# Questions on a nanobody against a MarR-family regulator

The target is a transcriptional regulator of the MarR family, from Actinomycetes; the sequence below may be one domain of it. MarR-family proteins are known for binding DNA and controlling genes.

Target sequence: MYMSDDNKPIGWWLKELDRLIEASLDSVLATEGLSRRQWQALNAASEEQPIAVALAPFLAGDPAELAAVTDPLAGRGWLDGEQLTPAGRAALDRLTERMTAQRRRLTAGIDATEYAMAVDVLRRMAVNARS

The binder is a nanobody, numbered sequentially along the chain shown.

Starting binder sequence: QVQLVESGGGSVQAGGSLRLSCAASGTTYLIVKLGWFRQAPGKEREGVAALNTEDGRTYYADSVKGRFTVSLDNAKNTVYLQMNSLKPEDTALYYCAATEAPAGGALRPDRYDYWGQGTQVTVSA

Modelled complex:
Amino acid sequence: MYMSDDNKPIGWWLKELDRLIEASLDSVLATEGLSRRQWQALNAASEEQPIAVALAPFLAGDPAELAAVTDPLAGRGWLDGEQLTPAGRAALDRLTERMTAQRRRLTAGIDATEYAMAVDVLRRMAVNARS
Amino acid sequence: QVQLVESGGGSVQAGGSLRLSCAASGTTYLIVKLGWFRQAPGKEREGVAALNTEDGRTYYADSVKGRFTVSLDNAKNTVYLQMNSLKPEDTALYYCAATEAPAGGALRPDRYDYWGQGTQVTVSA
């Protein structure tokens, strides 16, 4: 269904943009069959951070949930314990290249001044909403 | 398409402090990590401190932890390195670097796409 963009309020755009940004990330991860938590595990390994520590905010300390994230990555040969393997590094590099490309598409035709202004306005609205 | 310009280098006695600045311009909203690197004469370039611009997470080399602090002023597109308790071993050419890559080793020079020309820090005994 087509709706006029000129009549949509900022709250509609915030929800739609958040949805689209999340879908974009999921689309990239789908090219390698990965979940969001698995991506975060690979990223933590690339920084030599303990994966359990990195994922703690999301897993509520459940060891079974942690294993469900990491066991498939180990099964692919991308992790060896907490360490990112060469194959895991190659996969991370492929995902990173795709994420960078999607970020560039998101901001196509939007210059740095426009972007900075939008971010500042949203930040100021958030401050107002808390007061 | 990002340009980086460092400033704030100079000479200081051991125990002193300096604050380095790195002004970023161009397509800076694409940058995910900003880092400080250094190279002493006859040594390899090494990571000193870095900051993820999206979540604010910071990274430090063991040799500088507790003495150096990296920070970002988003409004000015400027990253800072506050260097306290300076030692002669900190003497080096300090570089600012930036990358669009969301992962892959914040203190690894080979992961950074854009580089400044460097600012000299000299710490005398």
């Amino acid at each position: 269904m087509y709706m006029s963009d000129d009549n949509k309020p900022i709250g509609w755009w915030l929800k739609e943009l958040d949805r689209l940004i999340e879908a974009s990330l999921d689309s990239v991860l789908a090219t390698e069959g990965l979940s969001r938590r698995q991506w975060q595990a690979l990223n933590a390994a690339s920084e030599e951070q303990p994966i359990a520590v990195a994922l703690a905010p999301f897993l509520a300390g459940d060891p079974a949930e942690l294993a469900a994230v990491t066991d498939p990555l180990a099964g692919r040969g991308w992790l060896d314990g907490e360490q990112l393997t060469p194959a895991g590094r190659a996969a991370l590099d492929r995902l990173t290249e795709r994420m960078t490309a999607q970020r560039r598409r998101l901001t196509a035709g939007i210059d740095a001044t426009e972007y900075a202004m939008a971010v500042d306005v949203l930040r100021r609205m958030a401050v107002n909403a808390r007061s | 398409q990002v340009q980086l310009v460092e400033s704030g280098g100079g000479s200081v006695q051991a125990g002193g402090s300096l604050r380095l600045s790195c002004a970023a311009s161009g397509t800076t909203y694409l940058i995910v990590k900003l880092g400080w690197f250094r190279q002493a004469p006859g040594k390899e370039r090494e990571g000193v401190a870095a900051l993820n611009t999206e979540d604010g997470r910071t990274y430090y080399a063991d040799s500088v932890k507790g003495r150096f602090t990296v920070s970002l002023d988003n409004a000015k597109n400027t990253v800072y390195l506050q260097m306290n308790s300076l030692k002669p071993e900190d003497t080096a050419l300090y570089y600012c670097a930036a990358t669009e890559a969301p992962a892959g080793g914040a203190l690894r020079p080979d992961r950074y796409d854009y580089w400044g020309q460097g600012t000299q820090v000299t710490v005398s005994a």

The site is mostly helical. One stretch of the target offers W39, N43, S46 and E47. A second runs from R89 through L92, D93, T96, M99 and T100 to R103, R104 and T107. Beside them lie I110 and D111 in a loop, then A112 and Y115. The surface therefore mixes oily patches, both charges and exposed backbone. In the starting binder, CDR1 sits near T107 to Y115, CDR2 near E47 and R103, and CDR3 along the helices between them.

What is called helpful or harmful here is a computer's forecast, and the structures are modelled too; nothing has been measured, so whether any design really binds is unknown. Each design is compared with the best design so far.

1. Q: Y59 in CDR2 packs its ring on the target's E47. The change is Y59→K, which puts a positive charge near that acid. Is it predicted to be helpful, harmless or harmful?

A: It is predicted to be very harmful, so the starting binder remains the best design so far. The model gives no reliable placement for K59, so its contacts can't be read. Lysine's charge might seem to suit E47, but it lacks tyrosine's aromatic ring, and that loss is the likelier reason.

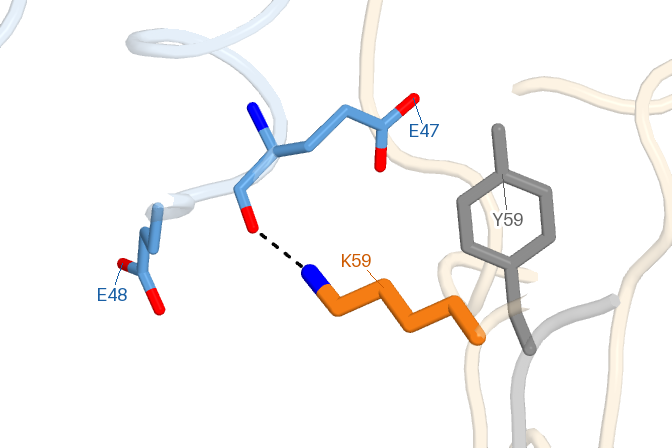
Y59→K near the target's E47 and E48, with the old side chain gray, the new one orange and the target's residues blue. Throughout, dashed lines are the polar contacts of just the one model drawn; only those that persist from model to model count as bonds in the text.

2. Q: Two changes come together. In CDR1, Y29 packs on T107, D111, A112 and Y115, and its side chain hydrogen-bonds to the backbone of I110. In CDR3, P102 packs on T96 and M99. What is predicted for Y29→Q with P102→V?

A: The pair is predicted to be helpful, and it becomes the best design so far. The side chain of Q29 bonds to the backbone of both I110 and A112, while its own backbone bonds to R103. V102 keeps the packing on T96 and M99. The salt bridge from the binder's K33 to E47 is lost. A polar side chain probably suits the exposed backbone here, though the pair doesn't show which change matters more.

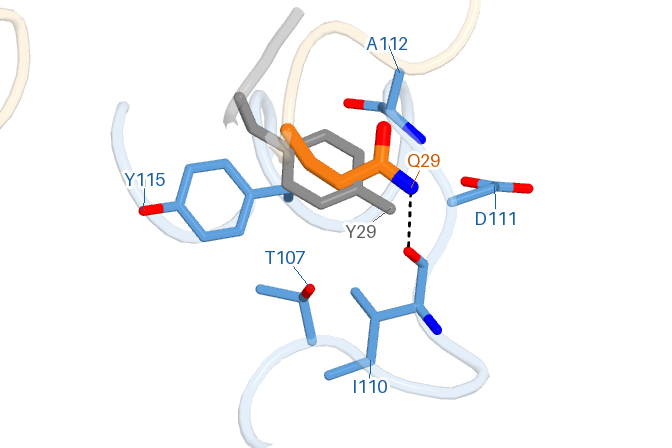
Y29→Q beside the target's T107, I110, D111, A112 and Y115.

3. Q: Y59, still packed on E47, is changed again, this time to glycine. With it comes A101→P in CDR3, where A101 only grazes T96 and T100. How does the design with Y59→G and A101→P fare?

A: Very harmful is the prediction, and the design is not carried forward. Neither new residue has a placement that can be trusted. Glycine has no side chain to pack on E47, which fits the earlier result at position 59, but the share owed to P101 is unknown.

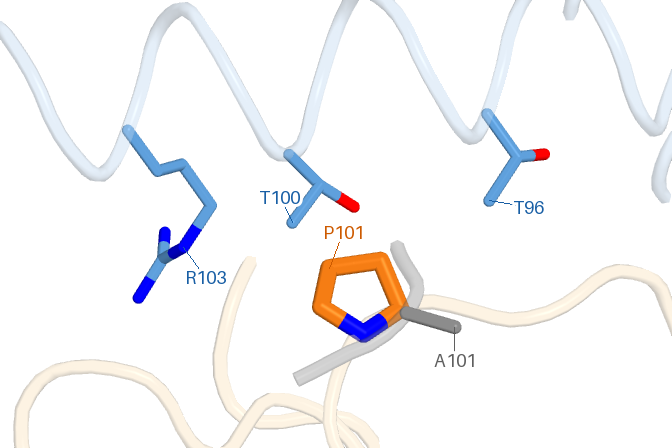
A101→P near the target's T96, T100 and R103.

4. Q: Q29 now bonds to the backbone of I110 and A112 and packs on D111, A112 and Y115. G105 in CDR3 bonds to E47 through its backbone. What follows from Q29→N, a shorter amide, together with G105→D, a new acid?

A: This pair, too, is predicted to be very harmful, so the best design so far stands. No dependable pose shows what N29 or D105 would touch. A negative charge brought close to E47 is one possible reason; asparagine's shorter reach may be another, and the pair can't separate them.

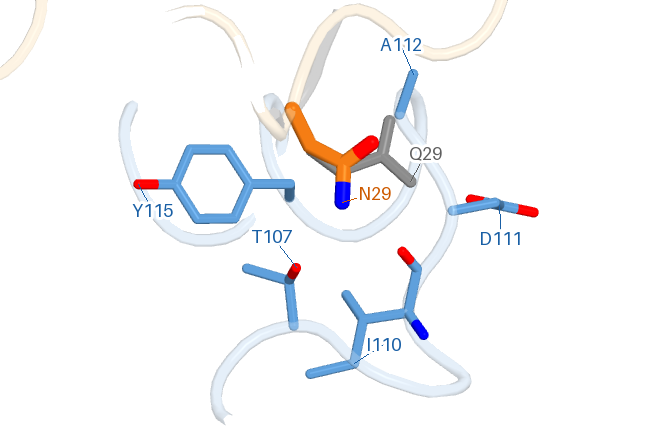
Q29→N laid onto the earlier design's pose, near the target's T107, I110, D111, A112 and Y115.

5. Q: G105 has no side chain, and its backbone bonds to E47. The single change is G105→Y, which adds a large aromatic ring. Does the ring help?

A: Yes, the change is predicted to be helpful, and it is carried forward. Y105 keeps the backbone bond to E47 and adds packing on S46 and L92. The binder's R108 and R111 also no longer sit close to the like-charged R89. The new aromatic packing is the likeliest reason for the gain.

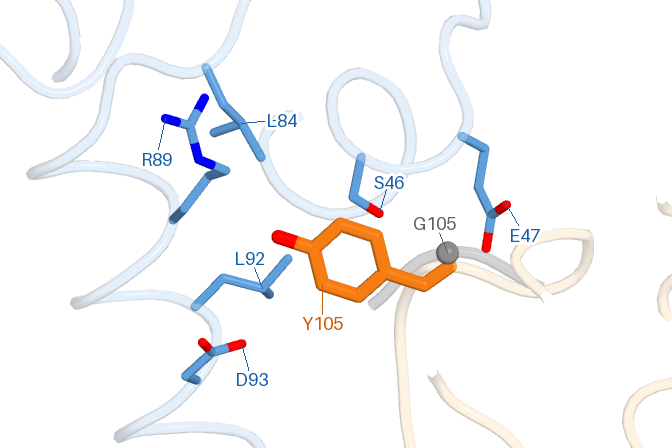
G105→Y among the target's S46, E47, L84, R89, L92 and D93.

6. Q: T28 in CDR1 only brushes A112. T28→I swaps a small polar side chain for a greasy one. What is the prediction?

A: The model expects this change to be very harmful, and the best design so far is kept. I28 does pack on A112, so there is more contact at the site of the change. Elsewhere, V102 loses its backbone bond to T100. Those contacts alone don't clearly explain so large a drop.

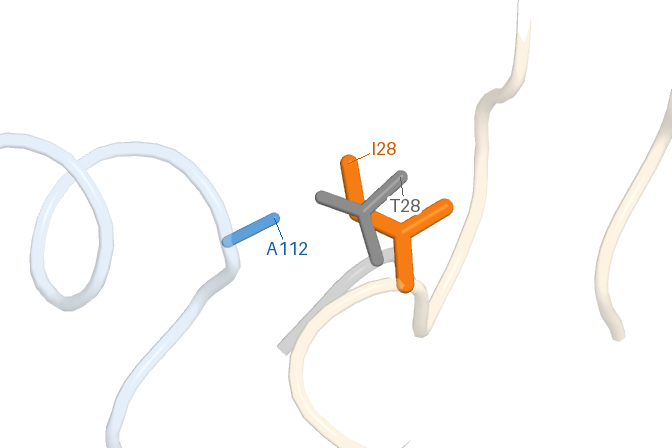
T28→I beside the target's A112.

7. Q: E54 in CDR2 packs on R103 and forms a salt bridge with it. E54→D keeps the negative charge but shortens the side chain. Is that predicted to matter?

A: It is predicted to be helpful, and the shorter acid joins the best design so far. D54 still packs on R103 and keeps the salt bridge. Since the listed contacts are the same before and after, they don't explain the gain.

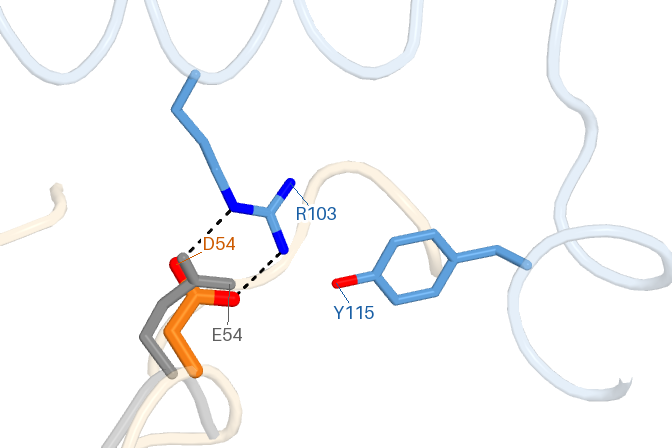
E54→D near the target's R103 and Y115.

8. Q: R57 in CDR2 hydrogen-bonds to Q49, and E100 in CDR3 forms a salt bridge with R104. The changes are R57→Y and E100→Q, which remove one charge each. How is the pair predicted to do?

A: Very harmful again, and neither change is kept. The new residues have no clear modelled position. Glutamine is neutral and cannot form a salt bridge with R104, which is a plausible part of the cost; how much R57→Y adds is not known.

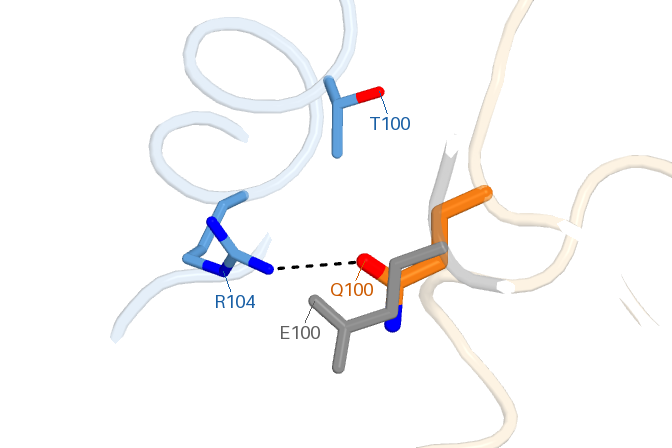
E100→Q near the target's T100 and R104.

9. Q: T53 in CDR2 hardly meets R103, and A106 in CDR3 bonds to E47 through its backbone. T53→R adds a long positive side chain, while A106→S adds a hydroxyl. What does the pair do?

A: Together they are predicted to be helpful, and both are carried forward. S106 keeps the backbone bond to E47 and gains a side-chain hydrogen bond to the same residue. R53 has only slight contact, now with Y115. The extra bond at S106 is the more visible candidate for the gain, but the two changes were not separated.

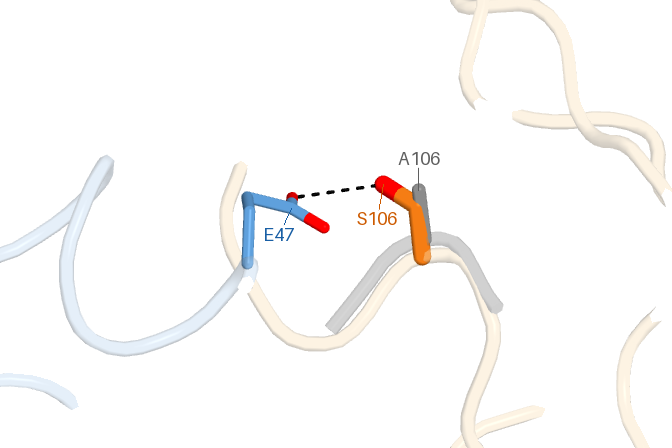
A106→S beside the target's E47.

10. Q: L30 in CDR1 packs on R104. L30→D trades an oily side chain for a short acid. Does the design gain or lose?

A: Neither: the change is predicted to be harmless, with no real difference. As it brings no improvement, L30 stays in the best design so far. D30 gives up the packing on R104 and hydrogen-bonds to T107 instead, so one contact may simply make up for the other.

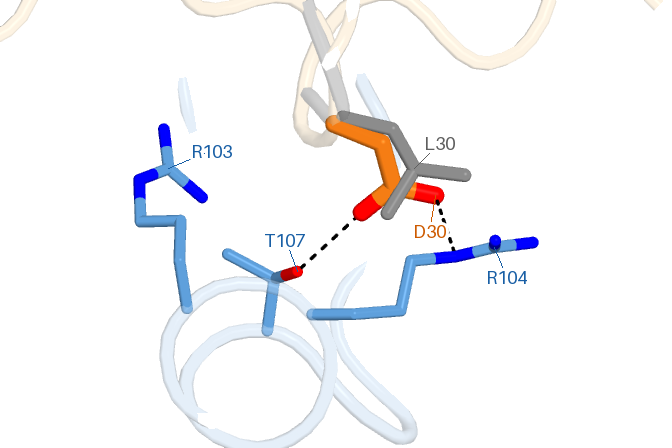
L30→D near the target's R103, R104 and T107.

11. Q: G26 in CDR1 barely reaches A112, and L107 in CDR3 barely reaches E47. What is predicted for G26→H with L107→V?

A: Despite those slight contacts, the pair is predicted to be very harmful and is dropped. The model settles on no trustworthy pose for either new residue. The contacts don't explain the result, and nothing here tells the two changes apart.

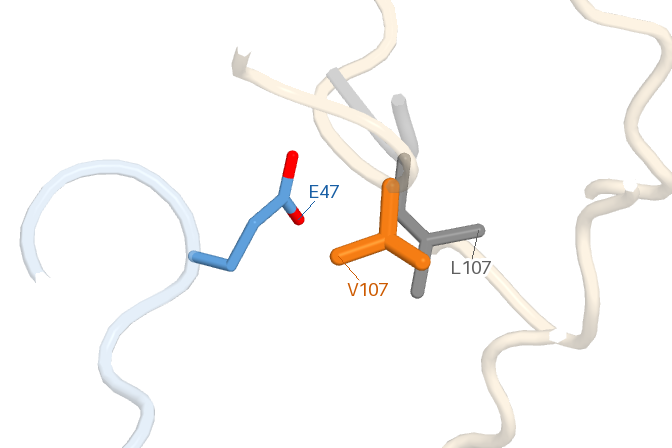
L107→V near the target's E47.

12. Q: A101, which lightly touches T96 and T100, is now changed alone. A101→Y offers a much larger surface. Is more contact predicted to be better?

A: Not here. The change is predicted to be plainly harmful, though less so than many others, and A101 is kept. Y101 does pack on T96 and T100, so the contacts don't explain the loss. A bulky ring may fit poorly beside these small polar residues.

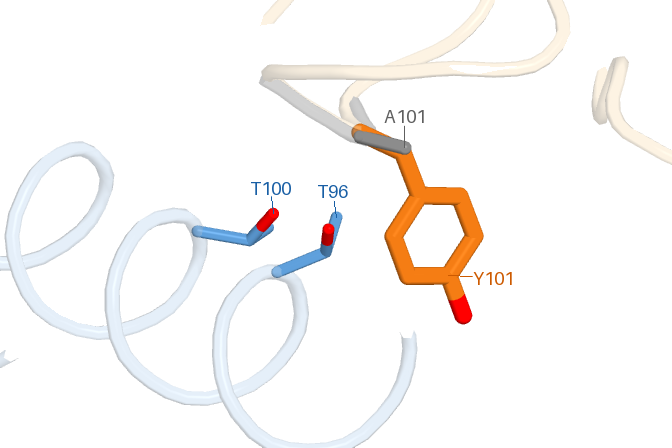
A101→Y near the target's T96 and T100.

13. Q: G26 still only grazes A112. Q29 bonds to the backbone of I110 and A112, bonds to R103 through its own backbone, and packs on I110, D111, A112 and Y115. What follows from G26→I with Q29→R?

A: A very harmful effect is predicted, and the best design so far is unchanged. R29 keeps the bond to the backbone of I110 and packs on A112 and Y115, but loses the bonds to A112 and R103. I26 merely skims A112 and T113. The lost bonds at position 29 are a likely part of the cost, though I26 may share it.

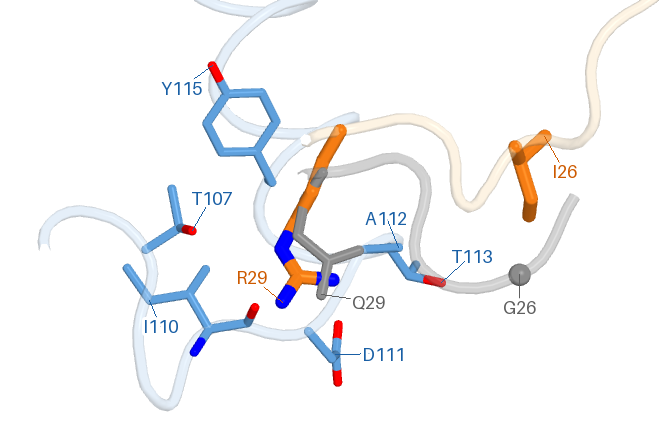
G26→I and Q29→R near the target's T107, I110, D111, A112, T113 and Y115.

14. Q: S106 bonds to E47 through both its backbone and its side chain. What does S106→P do, on its own?

A: It is predicted to be very harmful, so S106 remains. P106 has no pose worth reading. Proline has no hydroxyl to replace serine's side-chain bond and is also rigid, which together probably account for at least part of the drop.

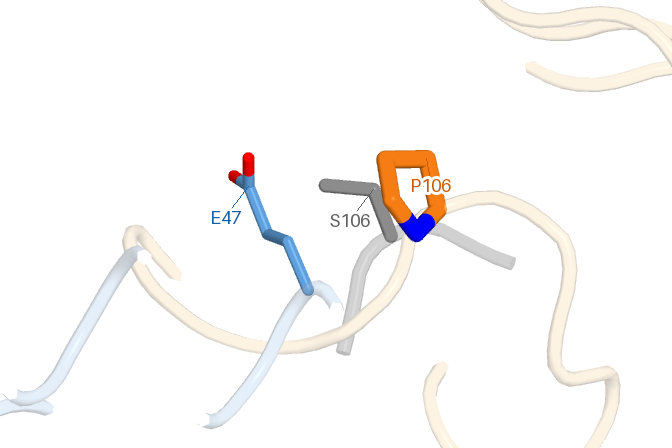
S106→P beside the target's E47.

15. Q: Q29→R returns with a different partner, R53→F. Q29 has the same contacts as before, and R53 barely meets Y115. Does the new pairing change the forecast?

A: No, this design is also predicted to be very harmful, and Q29 and R53 both stay. R29 packs on T107, I110 and Y115 and bonds to the backbone of I110, but again loses the bonds to A112 and R103. F53 finds no lasting contact. Arginine seems a poorer match than glutamine for this exposed backbone, though it has not been tried alone.

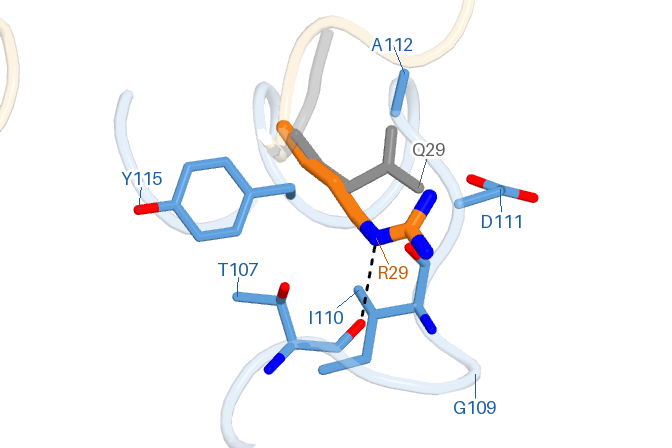
Q29→R near the target's T107, G109, I110, D111, A112 and Y115.

16. Q: Y105 packs on S46 and L92 and bonds to E47 through its backbone. Y105→K replaces the ring with a positive charge near two acids, E47 and E48. What is predicted?

A: The change is predicted to be very harmful and is not kept. K105 forms a salt bridge with E48, and its side chain bonds to the backbone of E47. Yet the packing on S46 and L92 is gone, and Q29 loses its bonds to R103 and A112. The new charge pairing probably doesn't repay the lost aromatic packing.

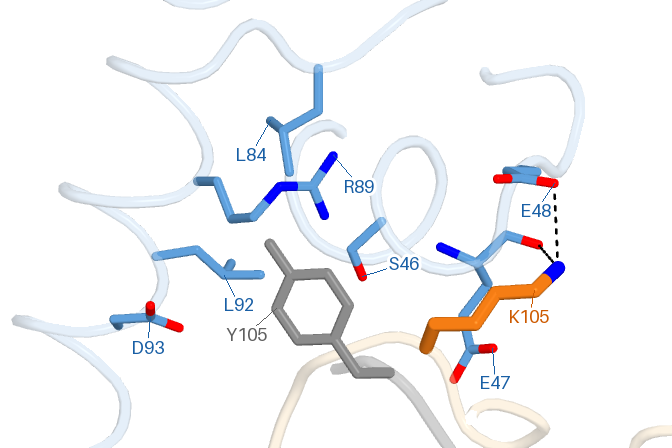
Y105→K among the target's S46, E47, E48, L84, R89, L92 and D93.

17. Q: R53 has its slight contact with Y115, and Y59 packs on E47. The changes are R53→L and Y59→N, a small polar residue. How does this design compare?

A: It is predicted to be very harmful, leaving the best design so far as it was. Neither L53 nor N59 can be placed with confidence. Asparagine has no aromatic ring, so the result agrees with the other changes at position 59, but L53 may contribute.

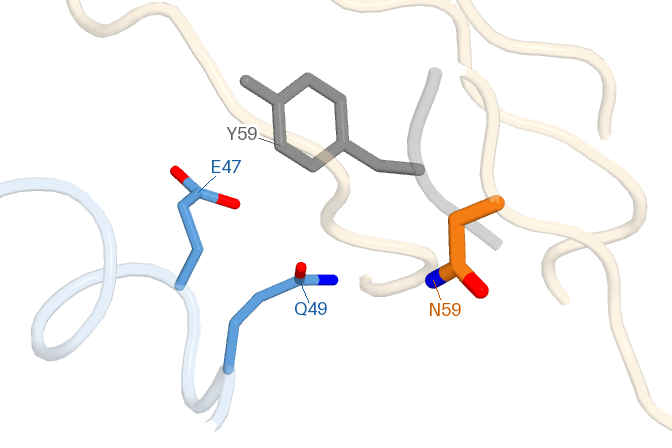
Y59→N near the target's E47 and Q49.

18. Q: D54 packs on R103 and forms a salt bridge with it; S106 bonds to E47 through backbone and side chain. D54→E restores the longer acid, and S106→Y brings in a large ring. What is the forecast?

A: The pair is predicted to be very harmful, and both D54 and S106 are kept. E54 has the same contacts with R103 as D54. Y106 packs on E47 and keeps the backbone bond, but the side-chain bond is lost. That loss may matter, although the pair leaves the blame unsettled.

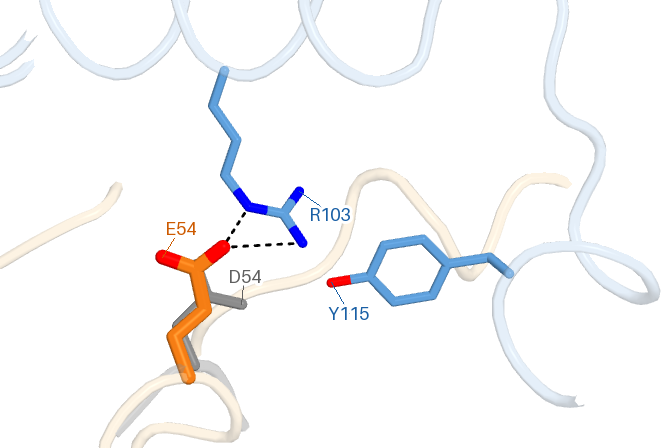
D54→E near the target's R103 and Y115.

The overall best is therefore the design with Y29→Q, P102→V, G105→Y, E54→D, T53→R and A106→S. It is predicted to be far better than the starting binder, and its modelled interface is a confident one.

Final binder sequence: QVQLVESGGGSVQAGGSLRLSCAASGTTQLIVKLGWFRQAPGKEREGVAALNRDDGRTYYADSVKGRFTVSLDNAKNTVYLQMNSLKPEDTALYYCAATEAVAGYSLRPDRYDYWGQGTQVTVSA

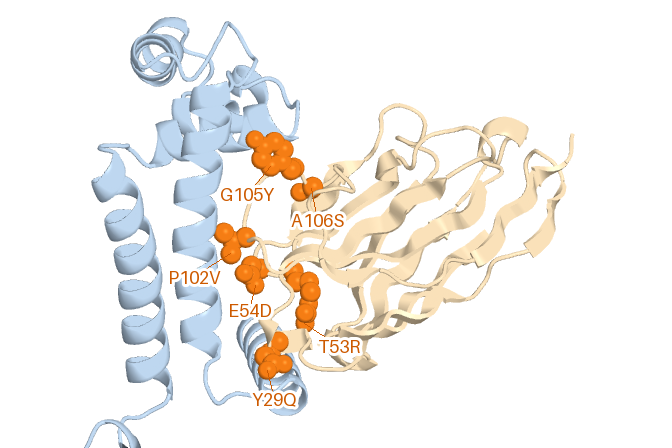
The whole final complex, with the target pale blue, the binder pale orange and the side chains that differ from the start shown as orange spheres.

What does this target want from a binder? Around E47, the predictions favor an aromatic ring at position 59: lysine alone fails there, and glycine and asparagine fail in pairs. They favor another ring at 105, packed on S46 and L92. Lysine does poorly there despite its salt bridge, and aspartate fares badly in a pair. At 106, a small side chain with a hydroxyl looks best, while proline is costly and tyrosine comes out badly alongside another change.

Near I110 and A112, position 29 seems to want a neutral polar side chain that can reach the target's backbone. Glutamine does this; asparagine and arginine do worse, though always with a partner change. Facing R103 and R104, acids suit positions 54 and 100. Aspartate is preferred to glutamate at 54, for reasons the contacts don't show, and the case for E100 rests on a paired change. V102 and R53 each arrived with a partner, so their own worth is uncertain. Position 30 tolerates either leucine or aspartate.

The predictions also advise care where contact is slight. Bulk at 101 and an oily side chain at 28 both add contact yet do harm, and changes at 26 appear only in harmful pairs. Added contact or charge is no sure gain if it disturbs the packing and backbone bonds already in place.